Q: The target is the CyaY protein from Neorickettsia: MAGNRLRKQRMKRWCYIWPRGFPWIFLHAMNSEIHFAKLSAVVFDEIVALAGRSPLCDEYDCNEGVVELFLRQGAFLIVGKADLGEIWVSSLAIGAERFYLDDGKRFVNKSGEEIVSWIKKILQL

The starting design is a 65-residue minibinder: DHRKVKRILARAIVRTMGDLDRVLGAGASDETIDNIITALLIAIAAYVEVDYADRKAKRERGEPQ

Predicted structure:
């Protein structure tokens, strides 16, 4: 009785959960995260440059994969989500806004607006 | 640098918790509370992800766990 149950579980696992393409899946995921890291770093640098030019932004803080903007109406947190290929922006006023990697080139929200253009509106530039 | 990123996120967590406390005391709407909770969860999740990456990097370098 117990041996039959263990054999059944092994066969299910063996037949359905051993992907033949594991090395390719791993390599593809790693390449996608490298691509995201390069593109998002450009976006974060642009956002920091905008923050430095905006009279609405009192202060900012940043490091790899994160930017925090301190506006008079409250803070905005901008984080990269490498596993999703997205950049998320959060604040008291909006909760969250998600920007998806579009065609591997730009980060856009559900309305099709690119993240740097969206941030410019927040910063009134 | 994982440490610097974690400090930024920790400060964001503390600030957002303070904002939540303030708006609860002021009788904020459910929508305002939901937005702040969402912002808090994003900051916490980001912190956990950075901490996981830091621990992974240390293992790959052969550092003590």

Where do they meet?

A: Mostly on the target's strands. Binder helix 1 lies against an acidic, polar stretch of the target, D61 to E64, and its hydrophobic V66, F70 and L77. Helix 2 runs from the target's loop at L92 and A93, across G95, S90 and W88, to K81. All structures and binding effects here are predictions from computer-built interfaces, and none is measured.

Q: What does the binder mutation R15->F, in helix 1, do?

A: Predicted affinity falls sharply. R15 rests against target F70, whereas the variant cannot be placed reliably. An aromatic ring might seem a good partner for F70, but target E68 is also nearby, so losing the positive charge may matter.

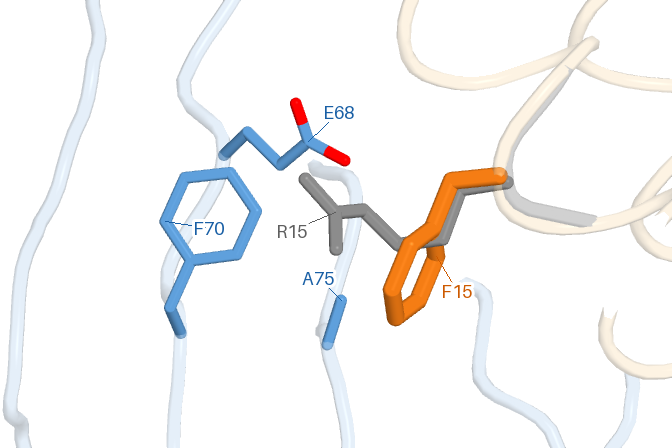
R15->F is overlaid on the earlier pose, with the old side chain gray, the new one orange and target E68, F70 and A75 blue. Only one of the repeated predictions is pictured each time, with dashes for its possible hydrogen bonds; only those that persist from model to model count as bonds in the text.

Q: Back on the starting design, what about A45->V + E49->D in helix 2?

A: This is predicted to bind more tightly and becomes the baseline. A45 has no consistent contact, while V45 grazes target K81 and W88. Like the glutamate, D49 forms a salt bridge to K81 while sitting near the target's acidic D83. Binder A46 also gains contact with target V79. The helix may settle more snugly, though neither mutation can be credited alone.

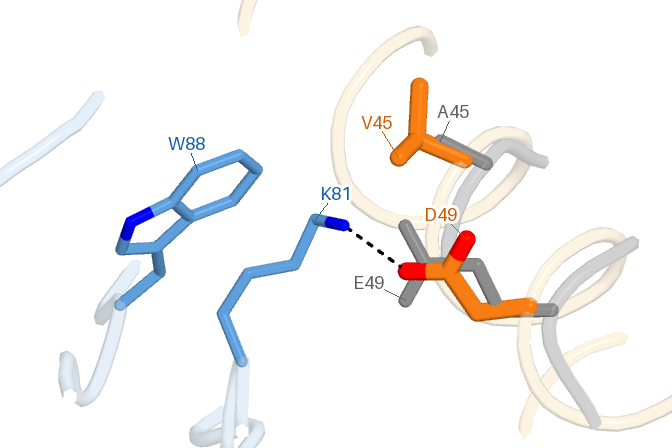
A45->V + E49->D is shown beside target K81 and W88.

Q: And V5->H + N35->Y, one in each helix?

A: Predicted affinity drops steeply. In the baseline, V5 lies against target N63 and V66, and N35 hydrogen-bonds to the backbone of target A93 while touching I94 and G95. No dependable complex emerges for the variant. Either ring could be too bulky for its site.

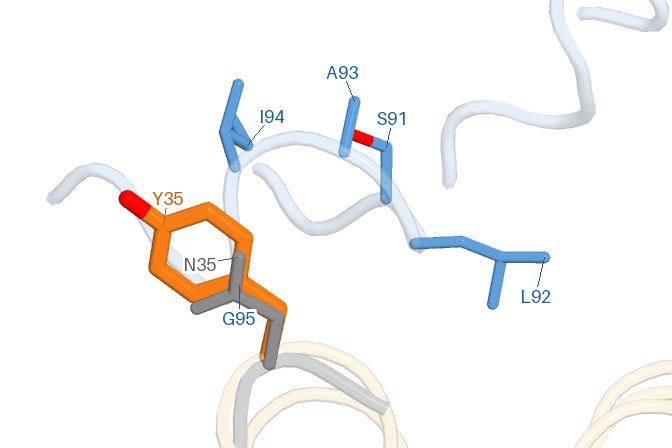
N35->Y is overlaid on the earlier pose beside target S91 through G95.

Q: How does R15->K + I36->R fare?

A: It is predicted to bind far more weakly, with no trustworthy placement. In this baseline, R15 pairs with target E68 as well as touching F70, and I36 in helix 2 meets target L92. Lysine keeps the charge but lacks arginine's flat end group, while R36 would put a charge against a leucine. Either could be costly.

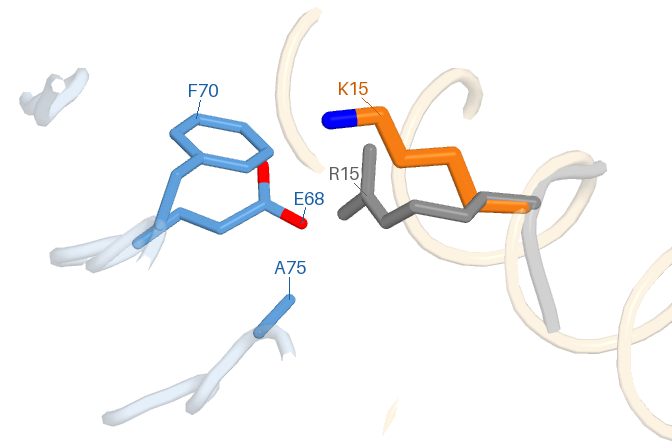
R15->K is overlaid on the earlier pose near target E68, F70 and A75.

Q: What happens with A39->H + I42->D in helix 2?

A: There is a large fall in predicted affinity. A39 only brushes target S90, S91 and G95, while I42 covers target W88, S90 and A96. The variant's position is uncertain, but histidine may lack room, and aspartate would probably bury a charge beside the tryptophan.

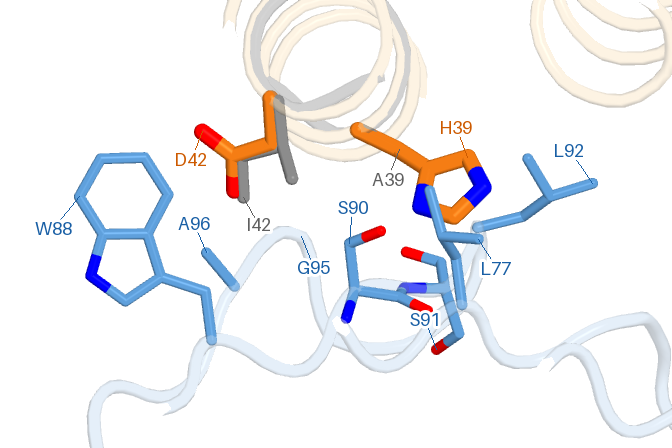
A39->H + I42->D is overlaid on the earlier pose near target W88, S90, S91, G95 and A96.

Q: Suppose helix 1 takes K4->N + R15->N?

A: Predicted affinity falls. Binder position 4 just reaches target N63 either way, but N15 gives up both the salt bridge to target E68 and the contact with F70. Binder R11 pairs with E68 instead, apparently without making up the loss.

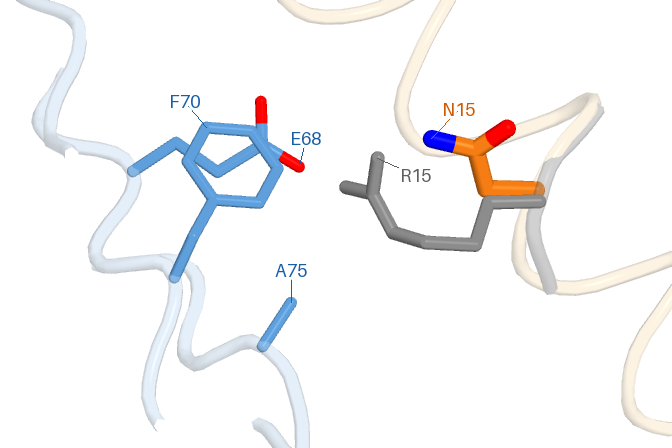
R15->N is shown with target E68, F70 and A75.

Q: And K4->R + T16->F, in the same helix?

A: Much weaker binding is predicted. K4 and T16 make only glancing contacts, with target N63 and L92 respectively, and the variant has no reliable arrangement. Such light contacts don't explain the result, although phenylalanine might crowd the loop.

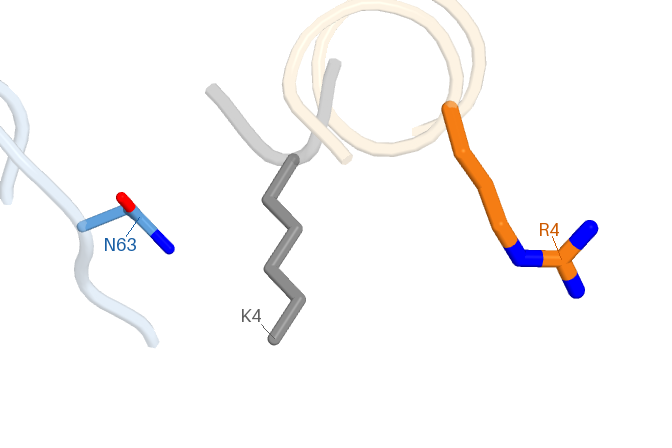
K4->R is overlaid on the earlier pose next to target N63.

Q: What does the step N35->R + I42->L give?

A: The design is predicted to bind more weakly. R35 keeps the asparagine's contacts and adds a hydrogen bond to the backbone of target L92. L42 stays on target W88 and S90 but leaves A96, and binder V45 leans further onto W88. The added contacts bring no net benefit, perhaps because arginine is costly to hold still or leucine's shape fits less well.

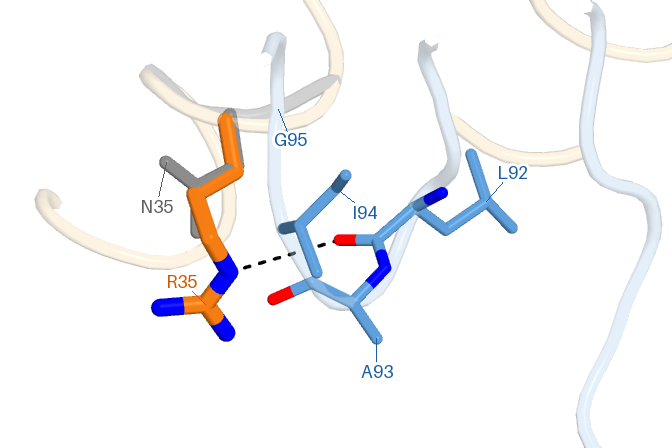
N35->R is shown near target L92 through G95, with the old binder overlaid on the new pose.

Q: What about V5->S alone?

A: Predicted affinity rises, making this the baseline. Where valine rests against target N63 and V66, serine hydrogen-bonds to N63 and to the backbone of target E64. Binder K4 now also forms a salt bridge with target D61, bonds to the C62 backbone and lies along N63. A small hydroxyl side chain seems to suit this polar edge and let its neighbour engage.

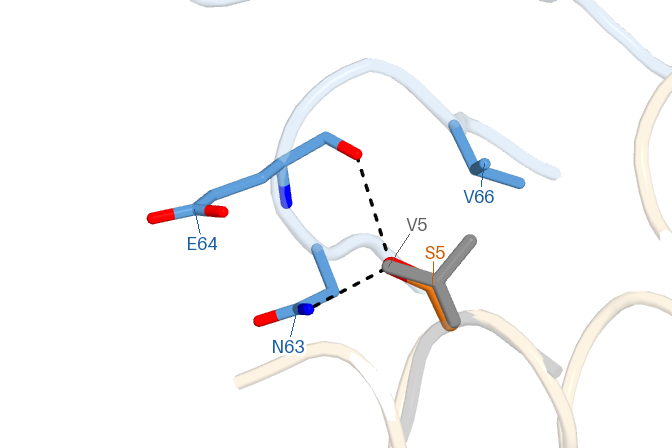
V5->S is shown with target N63, E64 and V66.

Q: From there, what does D1->M + S5->E do?

A: It sends predicted affinity far down. D1, in the binder's opening loop, has a backbone hydrogen bond to target N63, while M1 finds no lasting partner. E5 touches target N63, E64 and V66 but loses serine's hydrogen bonds, and its charge is probably repelled by E64.

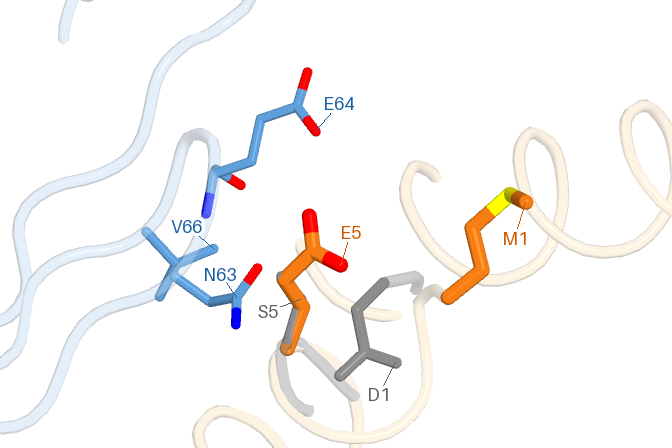
D1->M + S5->E is shown near target N63, E64 and V66.

Q: And K4->N + V45->T?

A: Binding is predicted to weaken. N4 touches and hydrogen-bonds to target N63, but lysine's links to target D61 and the C62 backbone disappear. T45 still skims target K81 while losing valine's light touch on W88. The lost salt bridge is a plausible cause, though this step doesn't isolate it.

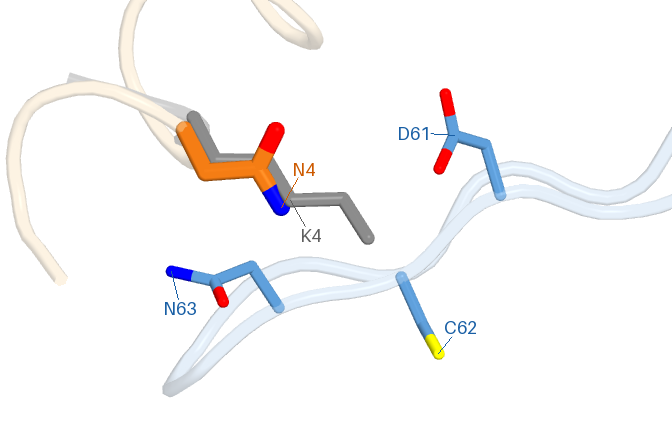
K4->N is shown with target D61, C62 and N63.

Q: How about N35->Q + T38->H in helix 2?

A: Predicted affinity falls a long way. Q35 retains the contacts with target A93, I94 and G95, and H38 sits on G95 as threonine does. In helix 1, binder I8 gains contact with target E68, while S5 loses its bond to the target's E64 backbone. The contacts at the mutated positions don't account for so large a drop.

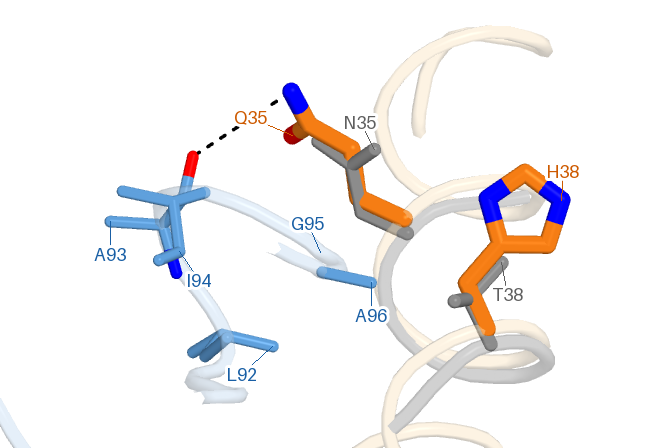
N35->Q + T38->H is shown beside target L92 through A96.

Q: What follows from I8->E + L9->I in helix 1?

A: The variant is predicted to bind much more weakly, and its placement is unresolved. I8 lies over target D61, C62 and V66, and L9 over target V66 and L77. Glutamate would bring another acid close to D61, while isoleucine's branching could disturb the hydrophobic fit.

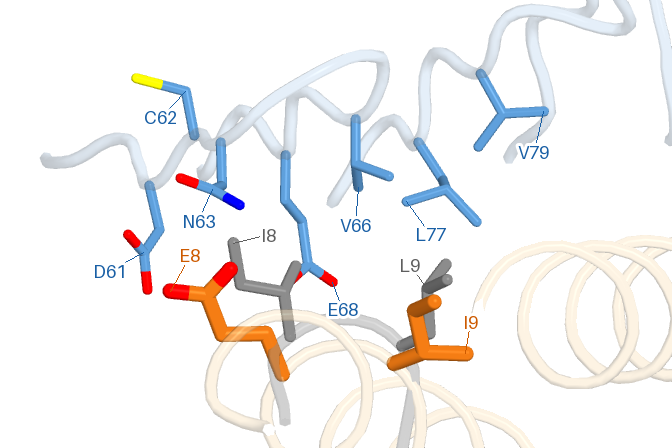
I8->E + L9->I is overlaid on the earlier pose near target D61, C62, V66, E68 and L77.

Q: And D19->M + R22->S, further along that helix?

A: The loss in predicted affinity is large. D19 rests on target L92 and R22 grazes it, but neither replacement keeps a stable contact, and the binder sits differently. The charged pair may help hold the binder's shape or orientation, though the contacts leave this open.

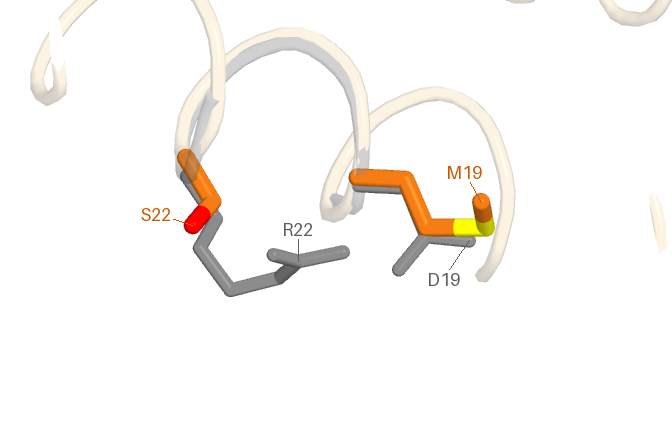
D19->M + R22->S is shown with the old binder overlaid on the new pose and no target residue near enough to draw.

Q: What about S5->Q + D49->E?

A: Predicted affinity falls heavily. Q5 keeps the bond to the target's E64 backbone and touches N63 and V66, but no longer hydrogen-bonds to N63. E49 still pairs with target K81 near D83. Binder K4 loses its bond to target C62, and binder A46 leaves target V79. Both contacts first appear alongside the shorter residues, suggesting that longer ones hold the helices away.

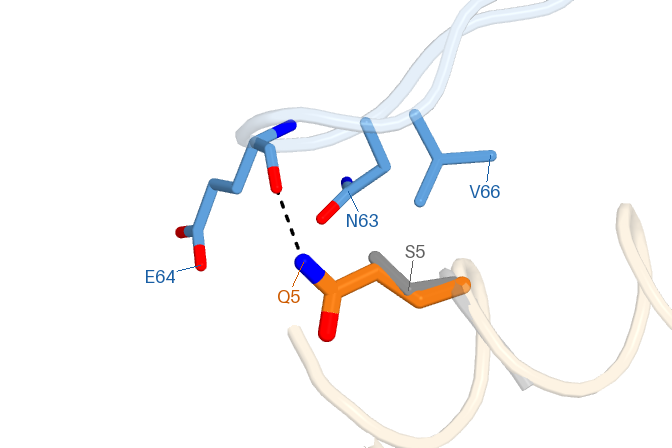
S5->Q is shown with target N63, E64 and V66.

Q: What does D1->S + I42->V do?

A: Tighter binding is predicted, and both mutations join the baseline. S1 keeps the backbone hydrogen bond to target N63, and V42 stays on target W88 and S90 while giving up A96. Removing a negative charge near the acidic stretch may help, as may a smaller branched side chain against W88, but the contacts show no clear cause.

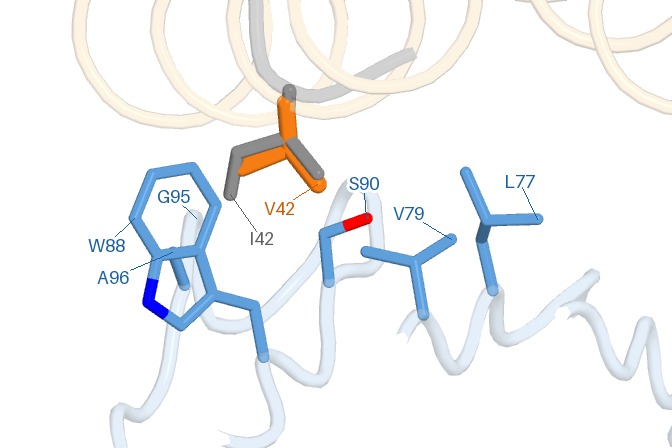
I42->V is shown among target L77, V79, W88, S90, G95 and A96.

Q: And I8->R + A43->M?

A: This is predicted to bind far more weakly. R8 trades isoleucine's contacts with target C62 and V66 for salt bridges to D61 and E68. In helix 2, M43 presses on target L77, which alanine scarcely reaches, and N35 adds contact with target A93. However, binder K4 loses its links to D61 and C62, and S5 its bond to target N63. The new contacts seem to displace a more useful network.

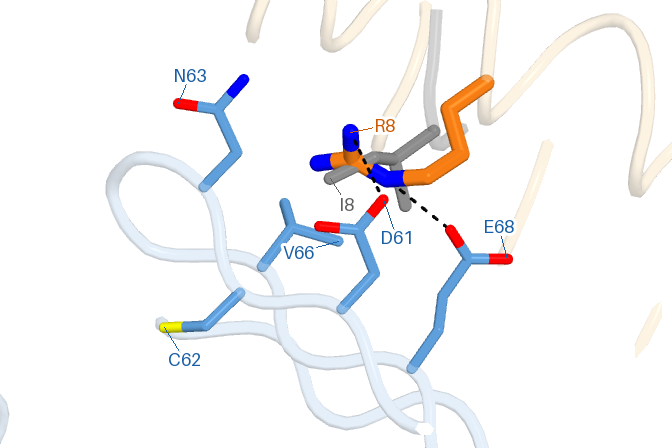
I8->R is shown with target D61, C62, N63, V66 and E68.

Q: Which design comes out best overall?

A: The one carrying D1->S + V5->S + I42->V + A45->V + E49->D. Its interface is modelled with confidence, and it is predicted to bind far more tightly than the start.

Its sequence is: SHRKSKRILARAIVRTMGDLDRVLGAGASDETIDNIITALLVAIVAYVDVDYADRKAKRERGEPQ

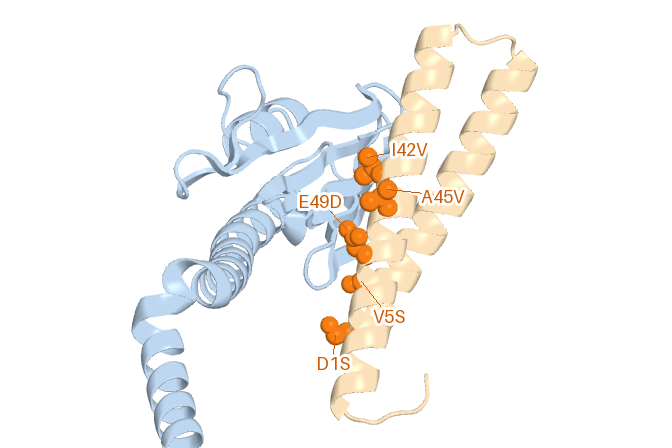
The whole final complex is shown with the target pale blue, the binder pale orange and side chains that differ from the start as orange spheres.

Q: So what does this target want from a binder?

A: In helix 1, the predictions favor lysine at 4 and a small hydrogen-bonding residue at 5, facing target D61 to E64. Serine at 5 is the only gain traced to a single mutation. They also favor keeping hydrophobic I8 and L9 over target V66 and L77, and R15 between target E68 and F70. Every variant replacing that arginine has lower predicted affinity.

Around the target's L92 to A96, they favor retaining binder D19, N35, I36 and T38, with the asparagine bonding to exposed backbone. Further along helix 2, compact nonpolar V42, V45 and A46 suit the surface around target W88 and V79, and a short acid at 49 pairs with target K81.

The predictions disfavor long side chains at binder position 5, charges at 8, 36 and 42, and added bulk at 16, 35, 38, 39 and 43, though these warnings come from paired mutations and are less certain individually. Extra salt bridges or hydrogen bonds are no assurance of higher predicted affinity, especially when existing ones are lost in exchange.